The target is the sulfurtransferase TusD from Gammaproteobacteria.

Target sequence: MSSLSYCLLVTGPAYGTQQASSAYQFAQALVASDHKLHSVFFYREGVQNGNRLVAPASDEFDLVRAWQAMATQHQCNLFICVAAALRRGVADEQQANELNLSAANLADGFELSGLGSLAEAMMLCDRVVQF

Starting nanobody, numbered sequentially along the chain: QLQLVESGGGLVQAGGSLRLSCTASGSIDFAGWFRQGPGKEREFVASIDWDDGSTYYVDSVKGRFTISRDNAKNTLYLQMNSLKSEDTAVYYCAALGSGPDESFQHWGKGTRVTVSS

Structure prediction before any mutation:
Amino acid sequence: MSSLSYCLLVTGPAYGTQQASSAYQFAQALVASDHKLHSVFFYREGVQNGNRLVAPASDEFDLVRAWQAMATQHQCNLFICVAAALRRGVADEQQANELNLSAANLADGFELSGLGSLAEAMMLCDRVVQF
Amino acid sequence: QLQLVESGGGLVQAGGSLRLSCTASGSIDFAGWFRQGPGKEREFVASIDWDDGSTYYVDSVKGRFTISRDNAKNTLYLQMNSLKSEDTAVYYCAALGSGPDESFQHWGKGTRVTVSS
């Protein structure tokens, strides 16, 4: 079977639903296979996956840190929709400064981006899978 | 097997207007318009979030094109005003369907827009 390239569209938060954890498990399978994980795009409530202030209970899997580790280890892009993020209180240093917000909370390894990154993934990747 | 059918393309004089439609056979979460001009690669034009209505446009069409949707008809629209010759292209509708497990990007077959001088 030919190698395929994937982008994962994640619309659920790190906790409270199974959308993001399912996407993470799928991403792990891709990076363990002959397939390529090009990027993960976090949209809607999924932007909370990039909030470094998310602190799980001691018996919960730390999904935010797990995404960070995956991006570092496998050189995949973690894009977060900038409009959805700002609307939900997730900001990087640049946006916090431009908007006079009191702080930035984007986790390392994530990048705020517009829907242009998702549109590009739709053109370049063999599959865009939504969670 | 989400299916997308575009319509509304045609020949129009520069400065004119045209409205494209794209009807989906099922539920959509994200949709947009792309285009491919003569001898060029396919490029992004505009997108809309089906849930909250957020829109995004490539710079070259901002202020001239408007993307919108009609949830009841599962239909995506592109209102194109102040058309220029460089807007000549085959316009494609693309979407991610809503499903219980997985979604894939789906493409329409395209509708041709020709802008004459």
């Amino acid at each position: 079977m030919s190698s395929l390239s994937y982008c994962l569209l994640v619309t659920g938060p790190a906790y409270g639903t199974q959308q993001a954890s399912s996407a993470y498990q799928f991403a792990q399978a891709l990076v363990a296979s002959d397939h390529k994980l090009h990027s993960v795009f976090f949209y809607r409530e999924g932007v909370q996956n990039g909030n470094r202030l998310v602190a799980p209970a001691s018996d919960e899997f730390d999904l935010v840190r797990a995404w960070q580790a995956m991006a570092t280890q496998h050189q995949c892009n973690l894009f977060i929709c900038v409009a959805a993020a700002l609307r939900r209180g997730v900001a990087d240093e640049q946006q916090a400064n431009e908007l006079n917000l009191s702080a930035a909370n984007l986790a390392d390894g994530f990048e705020l981006s517009g829907l242009g990154s998702l549109a590009e993934a739709m053109m370049l990747c063999d599959r865009v899978v939504q969670f | 097997q989400l299916q997308l059918v575009e319509s509304g393309g045609g020949l129009v004089q520069a400065g004119g207007s045209l409205r494209l439609s794209c009807t989906a056979s099922g539920s959509i979460d994200f949709a947009g318009w792309f285009r491919q001009g003569p001898g060029k690669e396919r490029e992004f034009v505009a997108s809309i979030d089906w849930d909250d209505g957020s829109t995004y446009y490539v710079d070259s069409v901002k202020g001239r094109f408007t993307i919108s949707r009609d949830n009841a008809k599962n239909t995506l629209y592109l209102q194109m005003n102040s058309l220029k010759s460089e807007d000549t292209a085959v316009y494609y509708c693309a979407a991610l369907g809503s499903g219980p497990d997985e979604s894939f990007q789906h493409w329409g077959k395209g509708t041709r827009v020709t802008v004459s001088s």

All structures and changes in binding here come from computation, not experiment.

The first round pairs Y56R with L96Y. The binder's Tyr56 rests on target Leu115, and its Leu96 on target Met122 and Val128. The pair is predicted to diminish binding greatly. No reliable bound arrangement emerges; a charge beside leucine or crowding at position 96 could be responsible.

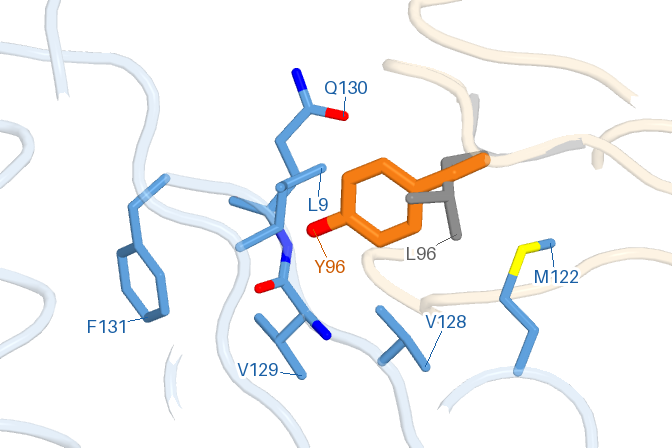
L96Y is overlaid on the earlier pose near target Met122 and Val128, with the old side chain gray, the new orange and target residues blue. Here and below, any dashes link polar atoms that lie close in one sampled model; the text counts only contacts that most of the models share.

Next come D49K and S103R. Asp49, in CDR2, hydrogen-bonds to target Tyr43 and forms a salt bridge with Arg44, while Ser103, in CDR3, touches target Gln130. This round is predicted to be damaging, and the binder's placement becomes uncertain. Lysine may repel Arg44, though either edit could be at fault.

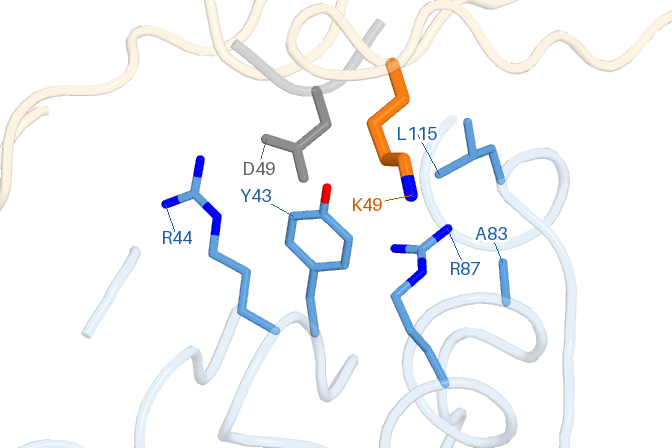
D49K is shown with target Tyr43, Arg44 and Arg87.

F30R replaces a CDR1 ring that lies against the target's helical residues Leu115, Leu118 and Met122. Predicted binding diminishes sharply. The model finds no convincing complex, probably because this hydrophobic patch cannot compensate for burying a charge.

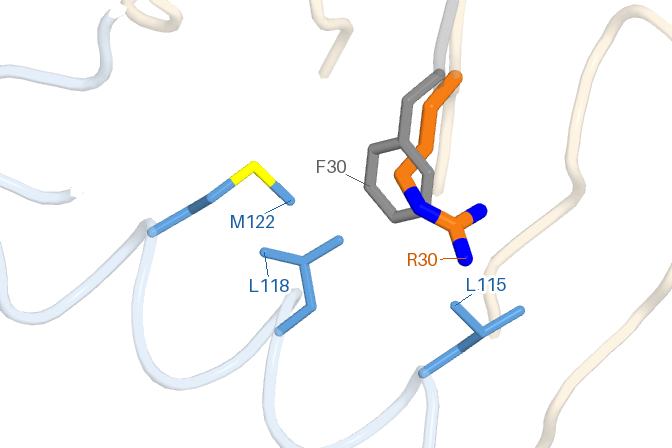
F30R appears beside target Leu115, Leu118 and Met122.

Q105W alters a CDR3 glutamine that touches target Met122, Arg127 and Val128 and hydrogen-bonds to the backbone of Cys125 and Val128. The edit is predicted to be severely damaging. Its contacts cannot be assigned, but tryptophan may be too bulky so near the target's backbone.

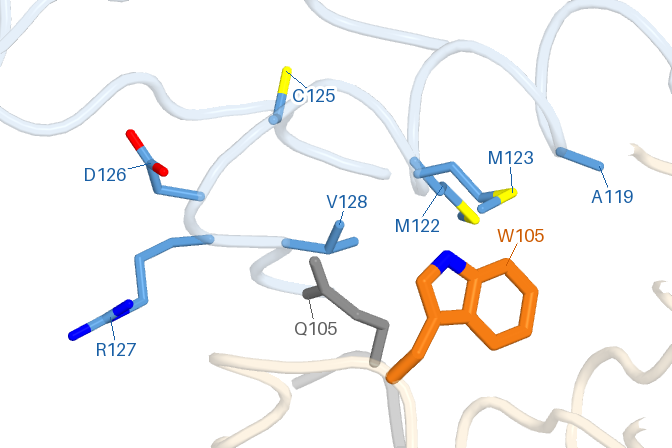
Q105W is drawn with target Met122, Cys125 and Val128.

Q105Y puts tyrosine in place of the same glutamine and its backbone hydrogen bonds. It too is predicted to diminish binding greatly, with no dependable pose. The two results suggest little room for an aromatic ring here.

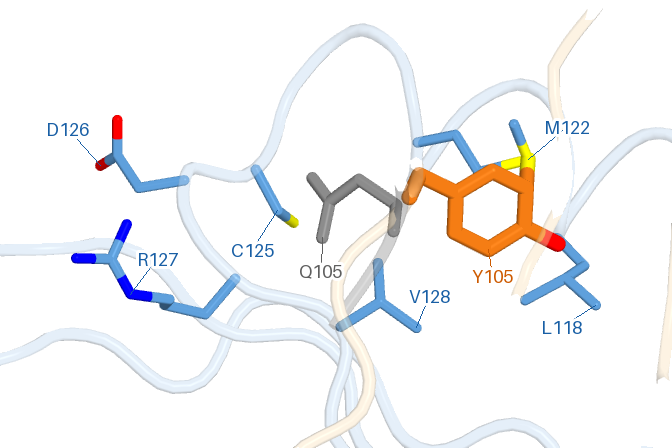
Q105Y is shown among target Met122, Arg127 and Val128.

S54I changes a CDR2 serine that only grazes target Tyr43 and Arg87. This is predicted to boost binding, and the variant becomes the running best. Ile54 merely brushes Arg87, so its own contacts do not explain the gain. Elsewhere, binder Ser103 and Gln105 gain hydrogen bonds to the backbone of target Gln130 and Asp126, respectively, while binder Leu96 and Trp107 leave target Met122.

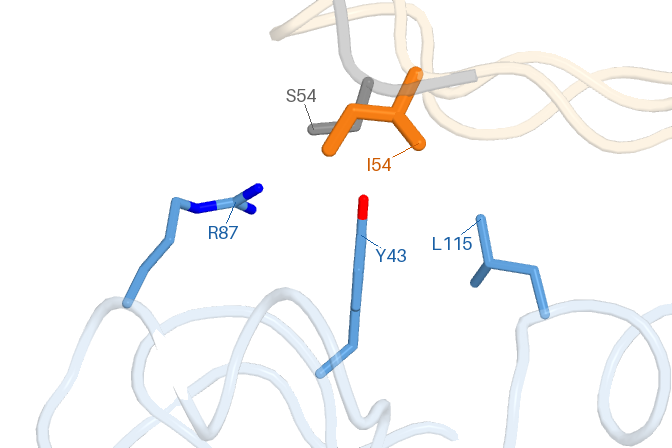
S54I appears with target Tyr43, Arg87 and Leu115.

L96I and Q105L follow in CDR3. Both old residues touch target Val128, and Gln105 also hydrogen-bonds to the backbone there and at Cys125 and Asp126. The combination is predicted to be advantageous and joins the running best. Ile96 meets target Gln130, while Leu105 lies against target Met122 and Val128, keeping the backbone-to-backbone bond to Val128. Hydrophobic packing may repay the lost side-chain hydrogen bonds, but neither edit can be credited alone.

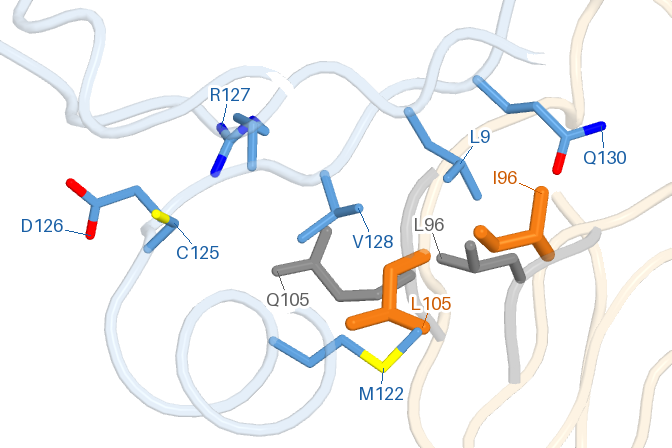
Q105L and L96I are shown with target Met122, Val128 and Gln130.

A31M enlarges a binder residue that has no lasting contact with the target. The edit is predicted to diminish binding. Met31 finds no partner either, and despite some new contacts elsewhere, binder Asp29 loses a backbone hydrogen bond and Asp49 a salt bridge, both to target Arg44. The added bulk may shift the neighboring loops.

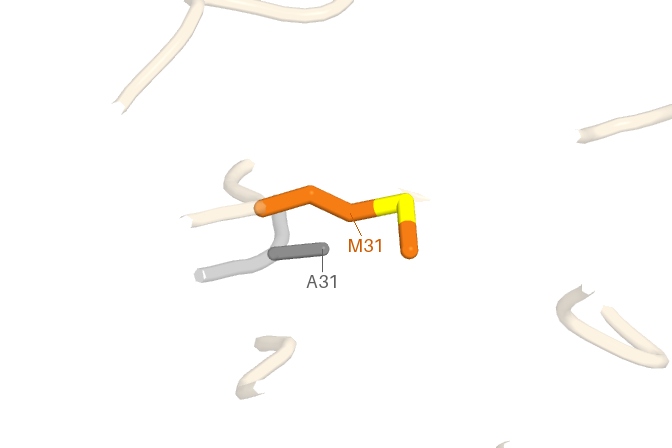
A31M is shown with no target residue close enough to draw.

F30L and F104W change two binder rings, the first touching target Tyr43, Leu118 and Met122, the second Val129. Together they are predicted to be very damaging, and no trustworthy complex results. Leucine may underfill the helical patch, or tryptophan may crowd the strand.

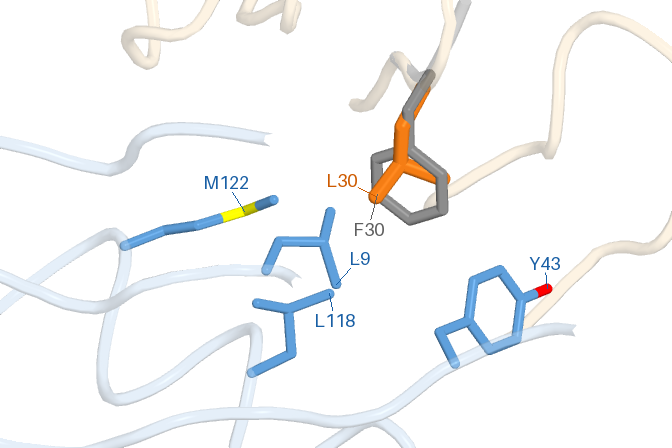
F30L is overlaid on the earlier pose beside target Tyr43, Leu118 and Met122.

D29F comes with D52E. Binder Asp29 makes a salt bridge and a backbone hydrogen bond to target Arg44 and also bonds to Gln130; binder Asp52 has no steady partner. A boost in binding is predicted, and both edits enter the running best. Phe29 spreads across target Leu9, Thr11, Tyr43, Arg44 and Gln130, while Glu52 pairs with Arg44. Broader packing and the longer acid's reach could each contribute.

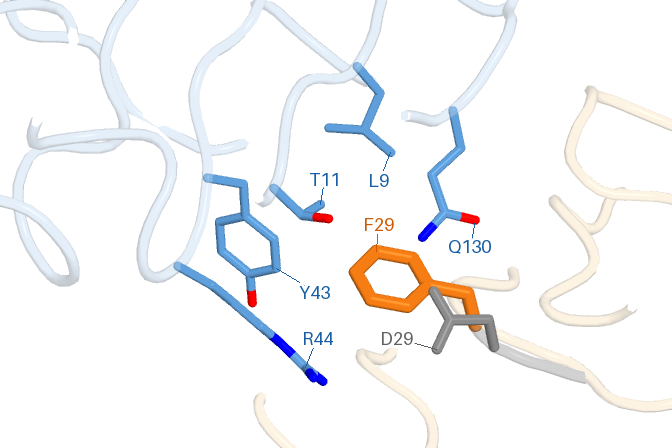
D29F is drawn with target Leu9, Thr11, Tyr43, Arg44 and Gln130.

A94S and G97Y alter binder residues that just skim target Met122 and Gln130, respectively. The round is predicted to diminish binding substantially. The new residues remain just as marginal, so direct contacts explain little. Binder Ser103 stops packing against Gln130, perhaps because losing glycine reshapes CDR3.

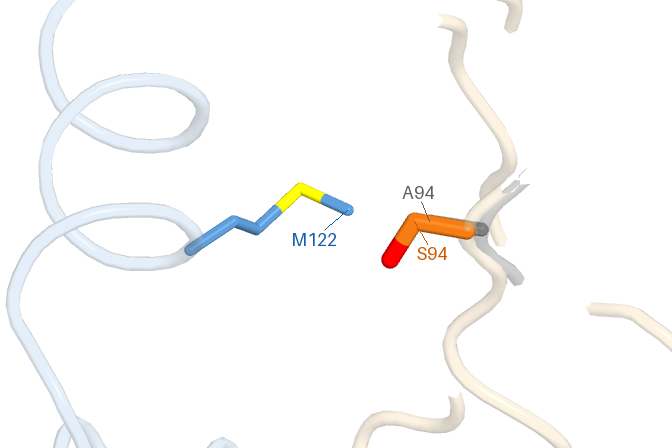
A94S appears beside target Met122.

F29M and Y56W replace the binder ring spanning target Leu9 and Tyr43 and the one resting on target Leu115 and Gly116. The result is predicted to be highly damaging. Met29 loses Tyr43 but keeps its other partners, and Trp56 touches the same residues as before. These small differences do not readily account for so large a drop.

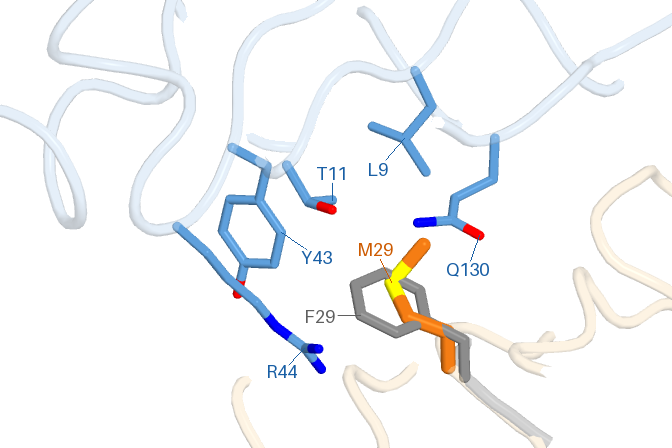
F29M is shown with target Leu9, Tyr43 and Arg44.

D49G removes the binder side chain that bonds to target Tyr43 and Arg44. Binding is predicted to diminish steeply. Gly49 hardly reaches Tyr43, and although binder Asp51 picks up Arg44 and Glu52 picks up Tyr43, they apparently cannot replace a well-placed aspartate.

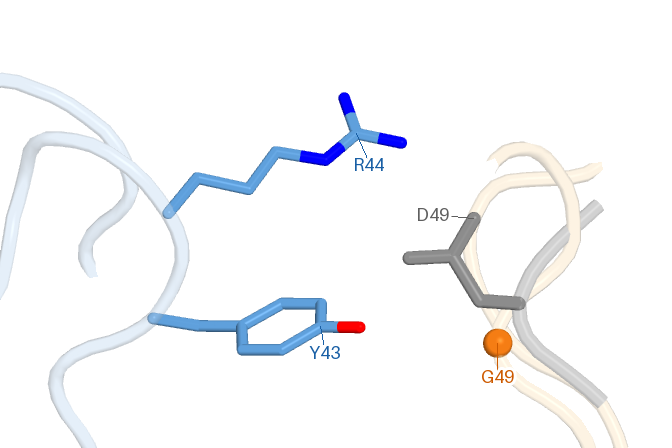
D49G is drawn beside target Tyr43 and Arg44.

F29E puts an acid where the binder's ring covers target Leu9, Thr11, Tyr43, Arg44 and Gln130. It is predicted to be strongly damaging. Glu29 forms a salt bridge with Arg44 and retains Gln130 but loses the rest. The ion pair probably fails to repay the cost of stripping water from the acid.

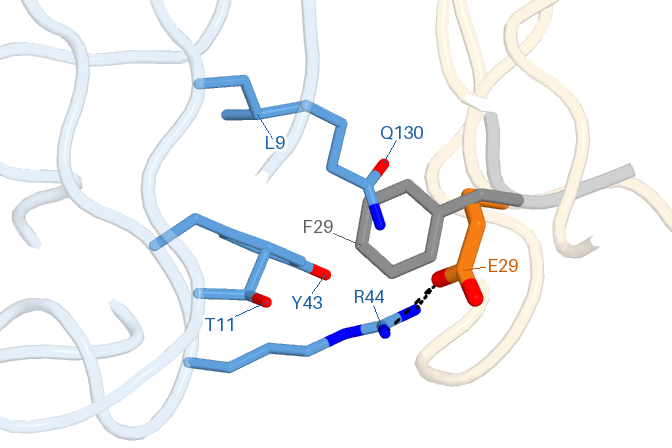
F29E appears with target Tyr43, Arg44 and Gln130.

D49W swaps the binder aspartate engaging target Tyr43 and Arg44 for a large ring. This edit is predicted to diminish binding greatly. Trp49 touches target Leu9, Phe41, Tyr43, Leu115 and Leu118, yet loses both the hydrogen bond and the salt bridge. As with glycine, the missing polar interactions seem decisive, and wider contact is no substitute.

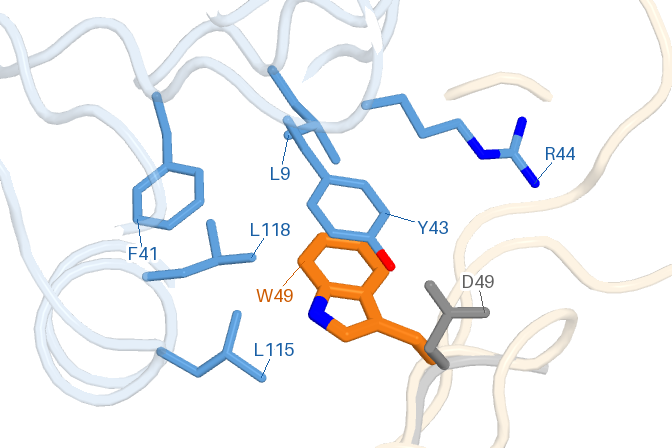
D49W is shown among target Phe41, Tyr43, Arg44 and Leu115.

F29S and S103N change the binder's broadly packed CDR1 ring and the serine whose backbone pairs with target Gln130. The pair is predicted to be tolerated, leaving binding about level and the running best unchanged. Ser29 hydrogen-bonds to Gln130 and, through its backbone, to target Arg44. Asn103 keeps the backbone pairing and adds a bond to Gln130. These polar contacts may offset the lost ring.

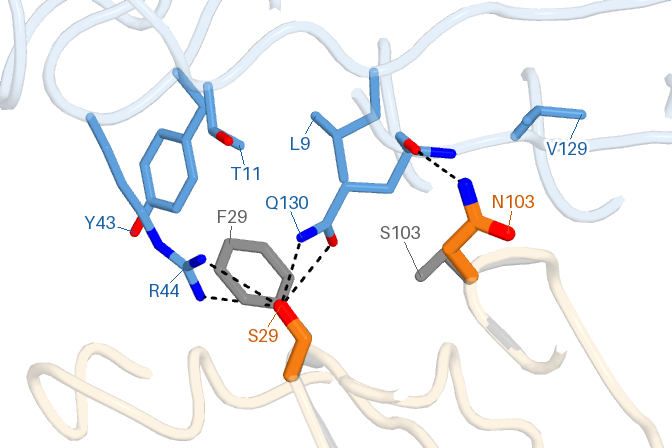
F29S and S103N are drawn with target Arg44 and Gln130.

E52Y replaces a binder acid that both leans on target Arg44 and pairs with its charge. The edit is predicted to be neutral and is not carried forward. Tyr52 still lies against Arg44, suggesting that this salt bridge is dispensable when packing remains.

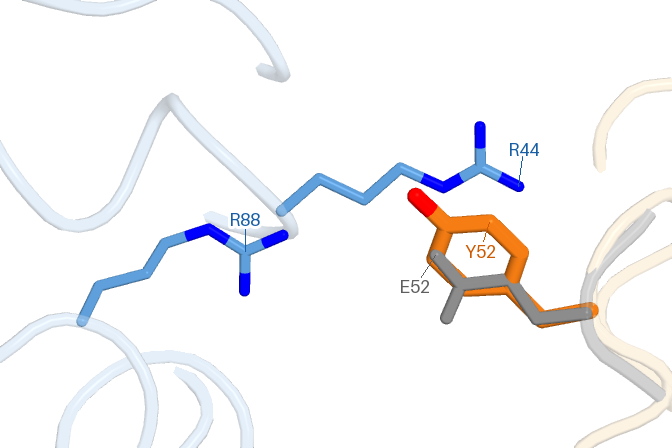
E52Y appears with target Arg44 and Arg88.

L105Y exchanges the binder leucine that sits on target Met122 and Val128. The change is predicted to be severely damaging. Tyr105 holds no stable contact, and the backbone bonds from binder positions 105 and 103 to target Val128 and Gln130 both vanish. Once more an aromatic ring seems not to fit, here prying CDR3 from the strand.

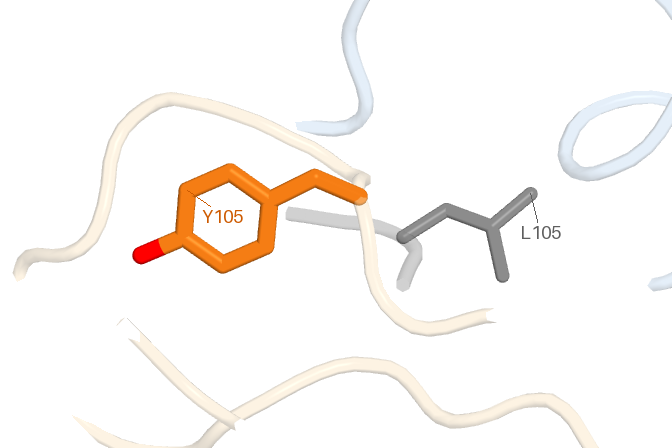
L105Y is shown with the old binder overlaid on the new pose and no target residue near enough to draw.

The best design overall carries D29F, D52E, S54I, L96I and Q105L, and is predicted to bind far better than the start.

Final sequence: QLQLVESGGGLVQAGGSLRLSCTASGSIFFAGWFRQGPGKEREFVASIDWDEGITYYVDSVKGRFTISRDNAKNTLYLQMNSLKSEDTAVYYCAAIGSGPDESFLHWGKGTRVTVSS

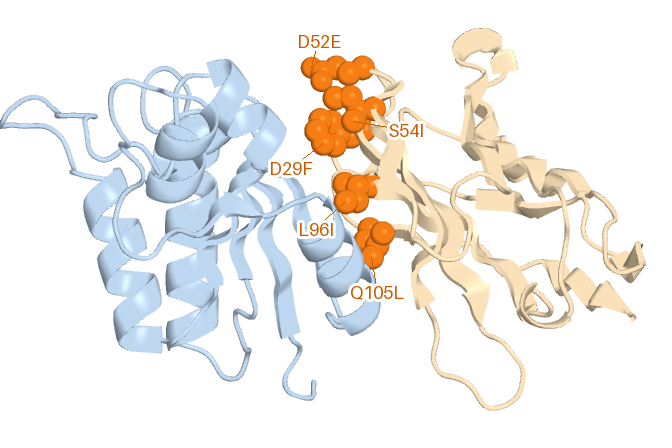
The final complex shows the target in pale blue, the binder in pale orange and the changed side chains as orange spheres.

The predictions favor a binder that engages three parts of TusD. Over the helical surface from target Leu115 to Met123, the best design lays aromatic rings: Phe30, Phe34, Phe44 and Tyr56. Along the strand from target Val128 to Gln130, the predictions favor backbone pairing through binder positions 103 and 105, with leucine at 105 accompanied by Ile96 and Phe104. At target Tyr43 and Arg44, they favor aspartate at binder position 49, supported by glutamate or tyrosine at 52 and phenylalanine at 29, although serine serves there alongside Asn103. Isoleucine is favored over serine at binder position 54 despite scant contact.

In the binder, the predictions argue against arginine at 30, glutamate at 29, added bulk at 31, aromatic rings at 105 and giving up the acid at 49, even for a side chain that touches more of the target.